Researcher: Which surface does this minibinder cover on its target, the transmembrane protein 256 homolog from Pentapetalae?

The target sequence, possibly one domain of the protein: MPLSPLLPRPKLKRNQAMNPRLWHKVAAISGIAALGLGTYGSHGFKPNDPTYKQVWQTASLYHLVHTAALLAAPLTKHPNIFGGLLTAGIMAFSGTCYVVAYLEDRSYSRLAPFGGFAFIGAWASLLF

The starting binder: DEKKEQKKKLKNQQKQAKSINKDAEKIEEDADGDEDLDVIAYILYLIAYVLDLDASIQLAILN

The two are predicted to dock like this:
């Protein structure tokens, strides 16, 4: 029934992962925040302009998706680059979008593109 | 109404999670021992899992 391999990970990278618990702790904290903020965005967040609800919901989905990817950082070729860029992207993109949506003020959105580039950099680091 | 639209979005999110999970299975099958592809498949499995979990939690709150 489990189509995903939840069995023990390949041994090839276990001894080479520096500080694997760091990225697990960051992912755990971020995951709790993403689930809570996502639930708030769907059920508690009631902006005056309903377009900001979509901004919030997009932020929470990106937050959650990249948090899931962050759990795998210790298994990547460059854990600190992958993990660091994902974390920076979450803070810059999702954090900015949450602020924009909550304040209903798009002037704060100037930082969001930098978060998007951080995400792209993180994914690109998997190629090298 | 708003509840119906939200349930539709959440069920669509679960469909996307299942599609991502199937894509990850294909990548894992084609990897044939390639560590890079195994890691990518693992990341996709994690993404599918959290998307399905998020939708399940929110659907449970609506019901």
């Amino acid at each position: 029934m489990p189509l995903s391999p939840l069995l023990p990970r390949p041994k090839l990278k276990r001894n080479q992962a520096m500080n694997p618990r760091l990225w697990h702790k960051v992912a755990a904290i971020s995951g709790i925040a993403a689930l809570g903020l996502g639930t708030y965005g769907s059920h508690g967040f009631k902006p005056n302009d309903p377009t900001y609800k979509q901004v919030w919901q997009t932020a929470s989905l990106y937050h959650l998706v990249h948090t899931a990817a962050l759990l795998a950082a210790p298994l990547t070729k460059h854990p600190n680059i992958f993990g660091g860029l994902l974390t920076a992207g979450i803070m810059a993109f999702s954090g900015t979008c949450y602020v924009v949506a909550y304040l209903e003020d798009r002037s704060y959105s100037r930082l969001a593109p930098f978060g998007g580039f951080a995400f792209i950099g993180a994914w690109a680091s998997l190629l090298f | 109404d708003e509840k119906k639209e939200q349930k539709k979005k959440l069920k669509n999110q679960q469909k996307q999670a299942k599609s991502i999970n199937k894509d990850a299975e294909k990548i894992e099958e084609d990897a044939d021992g390639d560590e890079d592809l195994d890691v990518i498949a693992y990341i996709l499995y994690l993404i599918a899992y959290v998307l399905d979990l998020d939708a399940s939690i929110q659907l449970a709150i609506l019901n």

Modeller: It covers a mostly helical, largely hydrophobic surface. The binder's second helix lies across target residues Leu64, Val65, Ala68, Ala72 and Trp123, with the target's Ser42 and His43 at one end and Lys77 at the other. All structures and effects on binding here are computed, and none is measured.

Researcher: The first trial is Q6M/Q58N. Binder Gln6, in the first helix, grazes target Ser42 and His43, while Gln58, in the second, hydrogen-bonds to Ser42. What happens?

Modeller: The calculation favors the pair, which becomes the current lead, the basis for further changes. Met6 rests against target Ser42, and Asn58 bonds to target His43. The shorter amide may fit this polar patch better, though either change could be responsible.

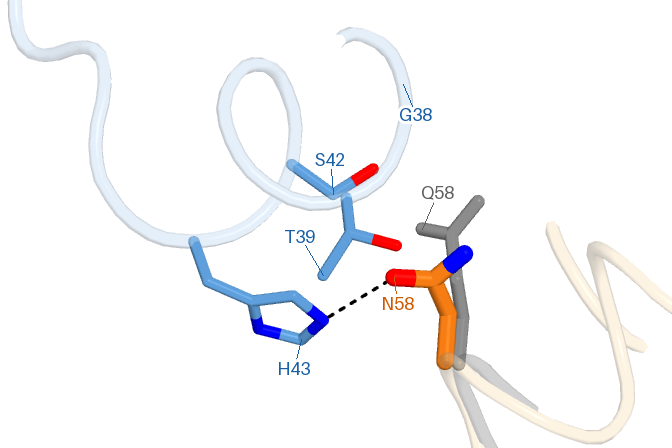
Q58N beside target Ser42 and His43, with the old side chain gray, the new one orange and target residues blue. Only one of the repeated predictions is pictured each time, with dashes for its possible hydrogen bonds; the text goes by what most predictions agree on, which may be fewer bonds.

Researcher: What about V39E/L53I, in the second helix? Val39 sits against target Leu75, and Leu53 brushes target Leu35.

Modeller: That is strongly disfavored. The binder shifts, Glu39 forms a salt bridge to target Arg14 and a hydrogen bond to the target's Thr76 backbone, and Ile53 has no stable partner. The new bonds may not repay the cost of drawing a charge out of water.

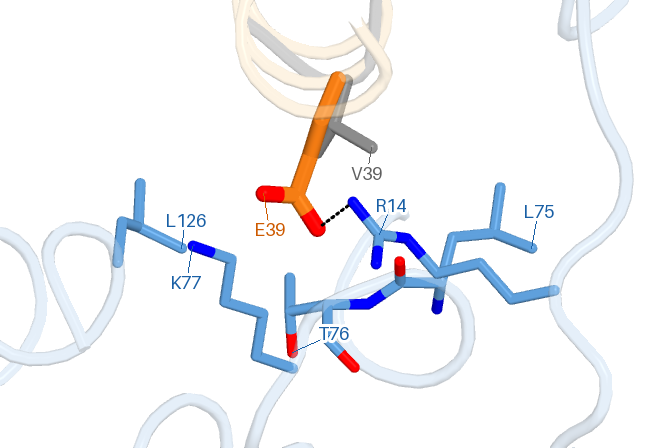
V39E near target Arg14, Leu75 and Thr76, with the old binder overlaid on the new pose.

Researcher: And L51F/N58I? Leu51 contacts target Val65, and Asn58 has its bond to target His43.

Modeller: The calculation heavily disfavors it and cannot place the binder reliably. Isoleucine's side chain cannot hydrogen-bond, and phenylalanine may crowd the interface, but there are no contacts to check either idea against.

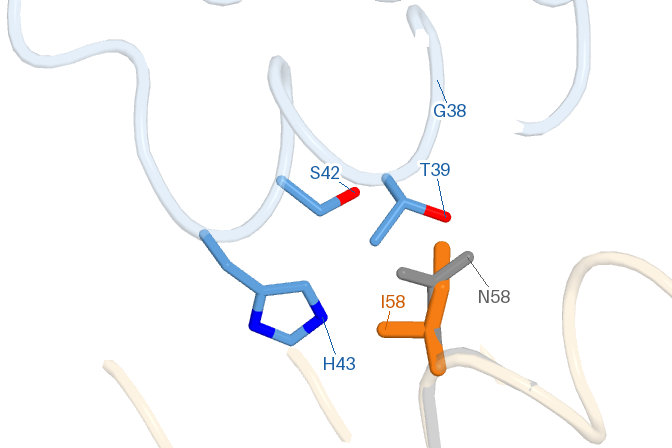
N58I laid onto the earlier pose, near target Ser42 and His43.

Researcher: In K9Y/D38E, Lys9 only skims target Gln57, and Asp38 has no lasting contact. How does that fare?

Modeller: It is favored, and both changes enter the current lead. Tyr9 lies against target Gln57, while Glu38 grazes target Leu12. The pose shifts, bringing binder Ile47 onto target Ala68 and binder Leu51 onto target Leu64, and Asn58 adds a hydrogen bond to target Thr39. The benefit may come from this broader reseating.

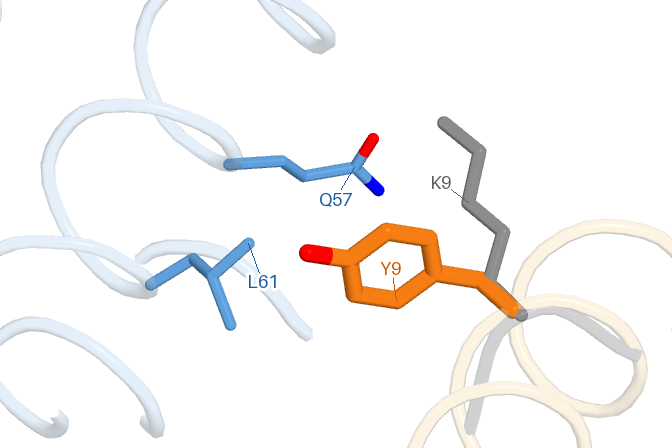
K9Y near target Gln57 and Leu61, with the old binder overlaid on the new pose.

Researcher: Y9H/L53F replaces that tyrosine on target Gln57 and the leucine brushing target Leu35. What follows?

Modeller: It is disfavored by a wide margin. His9 still meets Gln57 and Phe53 settles against Leu35, while binder Asn58 loses its packing on target Ser42. These contacts do little to explain so large a setback.

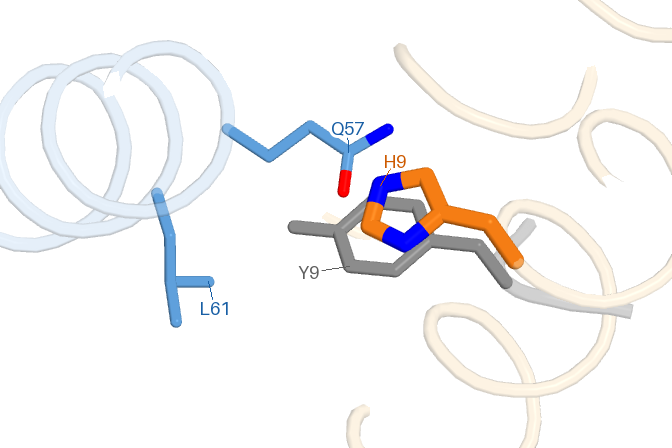
Y9H beside target Gln57 and Leu61.

Researcher: What of Y9T/E38P, with Tyr9 on target Gln57 and Glu38 just reaching target Leu12?

Modeller: The calculation disfavors it. Neither new residue holds a contact, the pose moves, and the additions at binder Ile47, Leu51 and Asn58 disappear. Threonine may be too short, and proline may disturb the second helix.

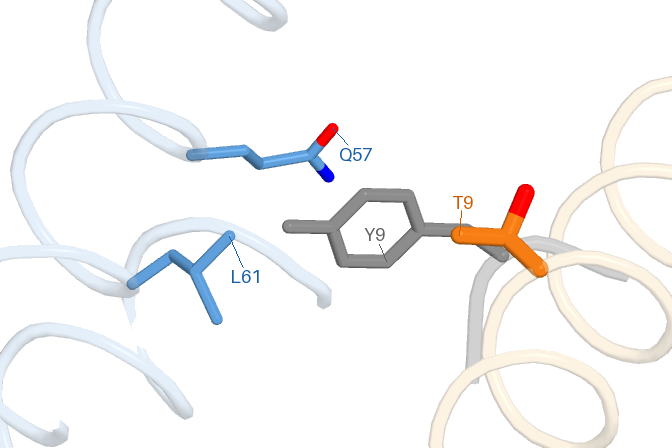
Y9T with target Gln57 and Leu61.

Researcher: Next is E28D/V39L. Glu28 has no steady partner in the current lead, and Val39 touches target Leu75.

Modeller: The result is about level, so neither change is kept. Leu39 meets target Thr76, while binder Ile43 loses target Phe82 and binder Ile47 loses target Trp123. A somewhat larger hydrophobic residue seems tolerable at 39.

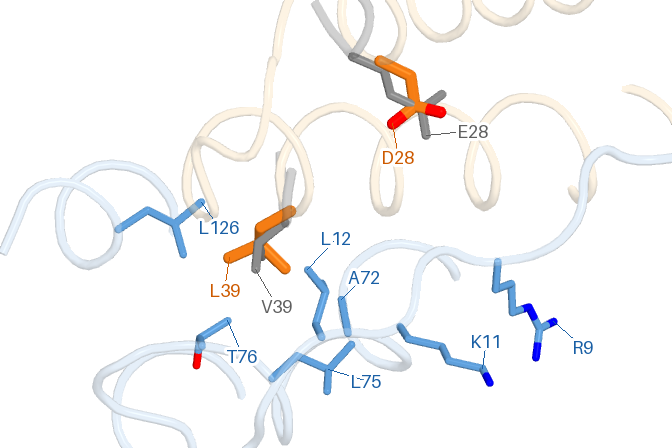
V39L and E28D with target residues including Arg9, Leu75 and Thr76.

Researcher: How about Q13R/E35K? Gln13 lightly touches target Leu64, as Glu35 does target Lys13.

Modeller: The calculation has no real preference, and the current lead stays. Arg13 reaches target Leu61, Lys35 has no stable contact, and binder Ile47 leaves target Trp123. Gain and loss may cancel.

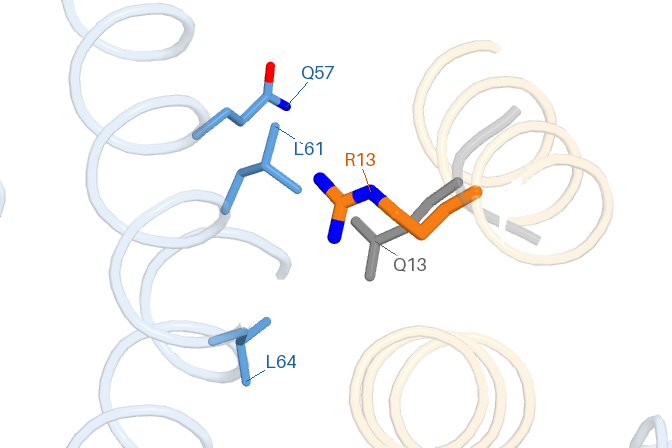
Q13R near target Leu61 and Leu64.

Researcher: I61V/L62Q alters two residues near the binder's end, both resting on target His43. What is the effect?

Modeller: This pair is disfavored. Val61 and Gln62 both still touch His43, so contact alone doesn't explain it. A smaller side chain and a more polar one may cover the ring less well.

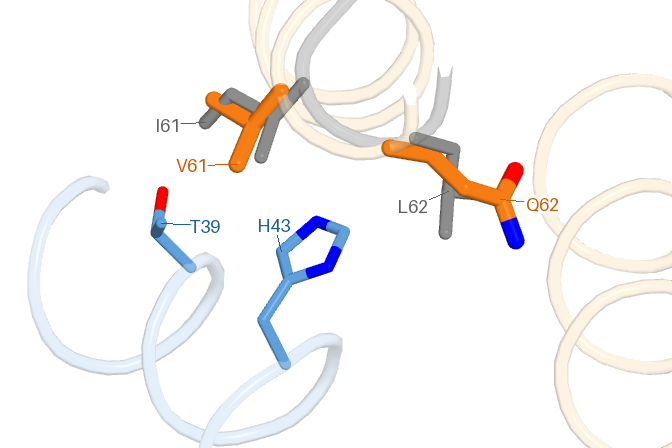
I61V and L62Q near target Thr39 and His43.

Researcher: And Y9L/E38M, again replacing the residues on target Gln57 and near target Leu12?

Modeller: It comes out disfavored. Neither replacement keeps a contact. Binder Leu51 also loses target Leu64 and Val65, and binder Ile47 loses target Trp123. Hydrophobicity alone apparently cannot replace the tyrosine and glutamate pair.

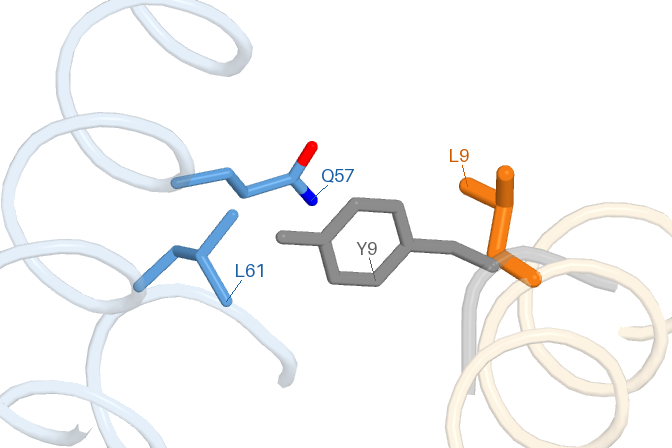
Y9L with target Gln57 and Leu61.

Researcher: L46N/V50L falls midway along the second helix. Leu46 contacts target Ala68 and Leu71, and Val50 contacts target Leu64 and Ala68. How does it compare?

Modeller: The calculation favors it, making it the current lead. Asn46 keeps only Ala68, but Leu50 spans target Leu35, Leu64, Thr67 and Ala68, and binder Leu53 now settles on Leu35. Leucine plausibly fills space that valine leaves open, although its effect cannot be separated from that of Asn46.

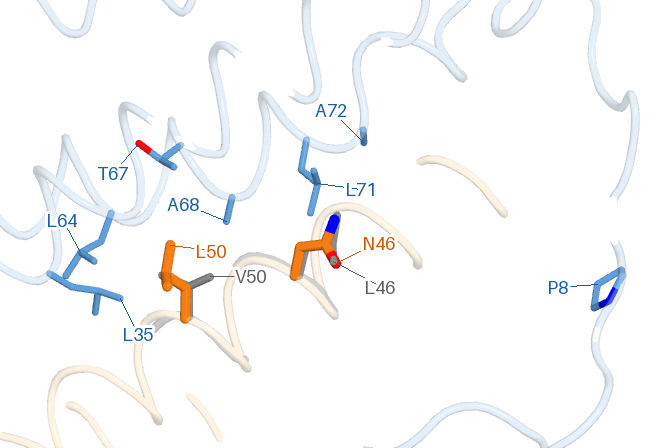
L46N and V50L among target Leu35, Leu64, Thr67, Ala68 and Leu71.

Researcher: In E25D/D36L, Glu25 has no regular partner, while Asp36 forms a salt bridge with target Lys77. What happens?

Modeller: It is neither favored nor disfavored, and is not carried forward. Asp25 stays unengaged and Leu36 finds target Leu126, while binder Ile43 loses target Phe82 and binder Leu51 loses target Val65. The new packing may offset these losses and the missing salt bridge.

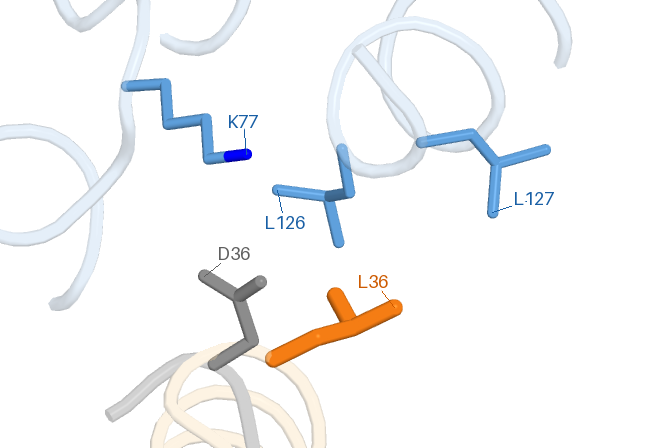
D36L near target Lys77 and Leu126.

Researcher: What about L50W/N58H? Leu50 sits among target Leu35, Leu64, Thr67 and Ala68. Asn58 bonds to target Thr39 and His43 and touches Ser42.

Modeller: It is sharply disfavored, with no dependable pose. Both replacements are larger, so crowding at either site is a reasonable guess.

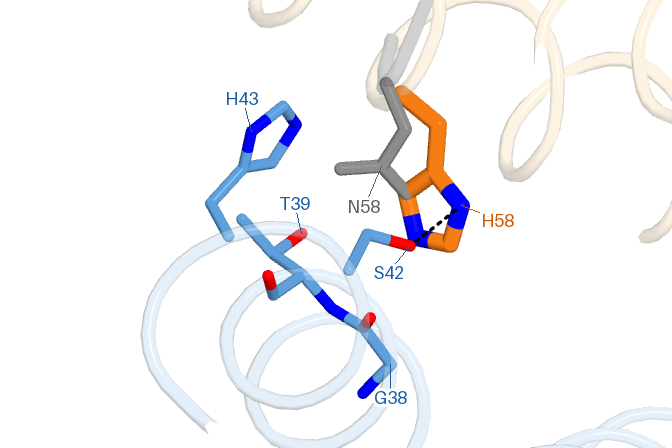
N58H with target Thr39, Ser42 and His43.

Researcher: Then D54K/I57S, where Asp54 lies against target Leu64 and Ile57 skims target Thr39?

Modeller: The calculation strongly disfavors it. Lys54 touches target Leu35 and Leu64, and Ser57 holds nothing. Binder Ile43, Leu50 and Leu51 lose target Phe82, Thr67 and Leu64, respectively. A long, positively charged side chain among leucines may disrupt packing, and serine may weaken the helix.

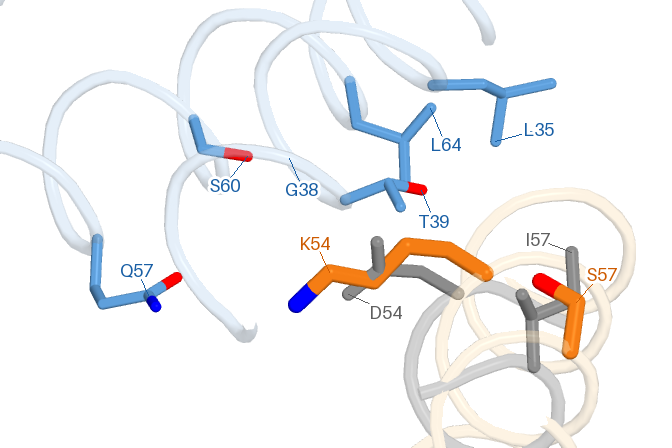
D54K and I57S near target Leu35, Thr39 and Leu64.

Researcher: L50N/N58Y changes the leucine in the target's Leu35 and Leu64 patch and the asparagine bonded to its Thr39 and His43. How does it do?

Modeller: It is heavily disfavored, and the binder's placement is uncertain. Asparagine could leave polar groups unsatisfied in a greasy patch, while tyrosine may be too bulky at 58.

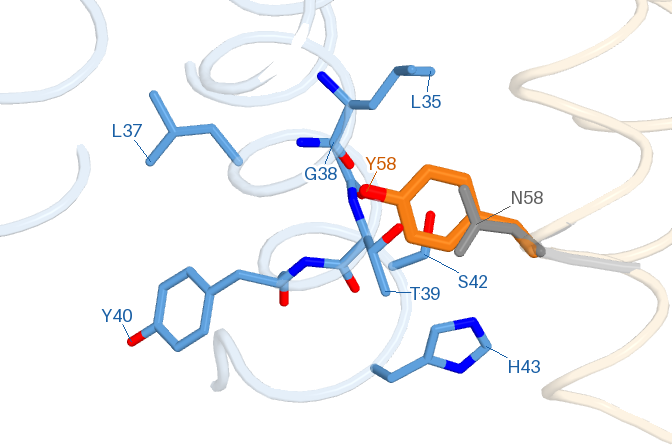
N58Y laid onto the earlier pose, near target Thr39, Ser42 and His43.

Researcher: And L10S/N58Q? Leu10 grazes target Ser42, which Asn58 also touches alongside its bonds to Thr39 and His43.

Modeller: The calculation disfavors this one. Ser10 has no steady contact. Gln58 keeps the hydrogen bonds but stays packed only against target Thr39, and binder Leu51 and Leu53 lose their packing, though binder Glu35 gains a salt bridge to target Arg14. The longer amide may nudge the helix outward.

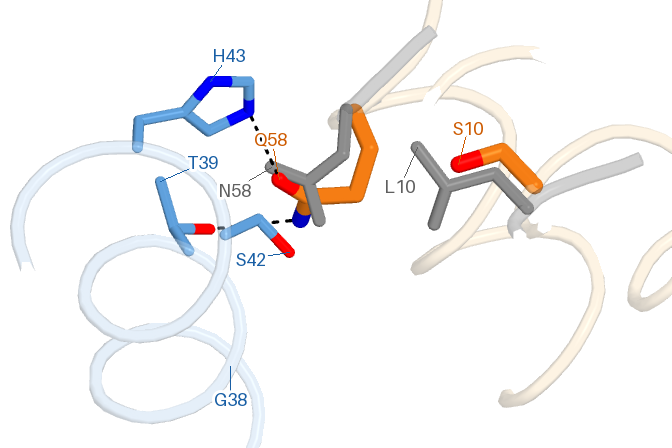
N58Q and L10S near target Thr39, Ser42 and His43.

Researcher: What comes of D36W/I61D? Asp36 pairs with target Lys77, and Ile61 rests on target His43.

Modeller: It is greatly disfavored, and no trustworthy pose emerges. Since the salt bridge appears dispensable with leucine at 36, the bulk of tryptophan or the charge at 61 seems a likelier cause.

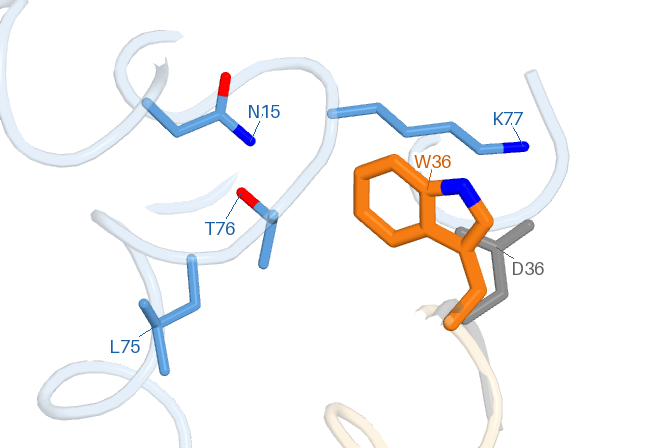
D36W laid onto the earlier pose, near target Thr76 and Lys77.

Researcher: In I43V/I61T, Ile43 nestles among target Ala69, Ala72, Phe82 and Trp123, and Ile61 meets target His43. What is predicted?

Modeller: The calculation disfavors it strongly. Val43 retains only Ala69 and Trp123. Thr61 hydrogen-bonds to His43, while binder Asn58 loses its own bond there. Thinner packing and competition for the histidine may both contribute.

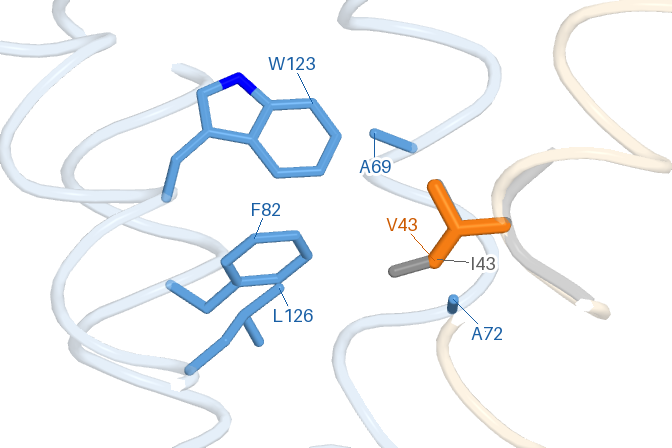
I43V among target Ala69, Ala72, Phe82 and Trp123.

Researcher: And I43E/L62A, with Ile43 in that same cluster and Leu62 on target His43?

Modeller: That is disfavored. Glu43 keeps target Ala69, Ala72 and Phe82 but not Trp123. Ala62 scarcely reaches His43, which binder Met6 now contacts. A charge in hydrophobic surroundings is probably costly, as may be the loss of leucine's bulk.

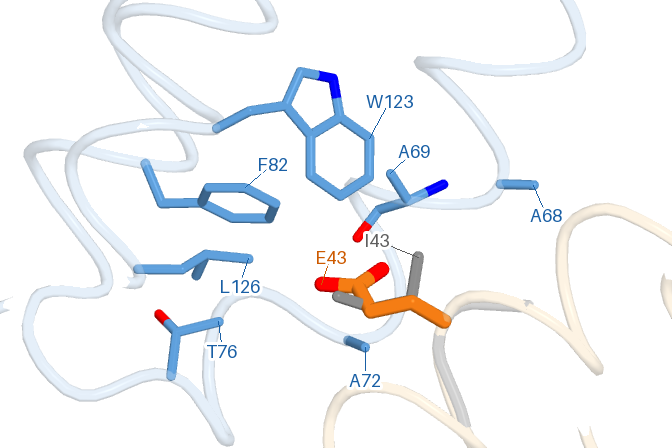
I43E among target Ala69, Ala72, Phe82 and Trp123.

Researcher: Which design is best overall?

Modeller: The one carrying Q6M/K9Y/D38E/L46N/V50L/Q58N. The calculation favors it greatly over the start and predicts its interface with confidence.

Its sequence: DEKKEMKKYLKNQQKQAKSINKDAEKIEEDADGDEDLEVIAYILYNIAYLLDLDASINLAILN

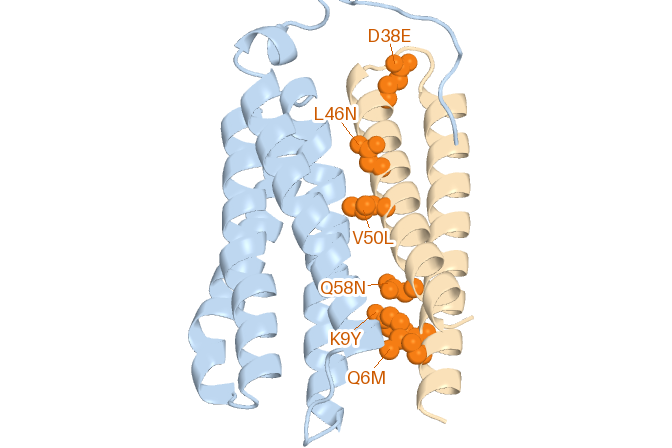
The whole final complex, with the target pale blue, the binder pale orange and side chains that differ from the start as orange spheres.

Researcher: So what does this target want from a binder?

Modeller: The predictions favor a helix with medium-sized hydrophobic side chains along its middle: Ile43 against target Ala69, Ala72, Phe82 and Trp123, and Ile47, Leu50, Leu51 and Leu53 over the target's Leu35, Leu64, Val65 and Ala68. At the polar end, they favor a short amide, Asn58, bonding to target Thr39 and His43, with binder Ile61 and Leu62 covering that histidine. The first helix adds Met6 on target Ser42 and an aromatic Tyr9 on target Gln57.

Because the changes come in pairs, each single-position preference is an inference. With that caution, the predictions favor avoiding rings or other larger residues at binder position 58, very bulky or polar residues at 50, smaller or more polar ones at 43, 61 and 62, glutamate at 39 and lysine at 54. They give little reason to trade central packing for new salt bridges at the edge.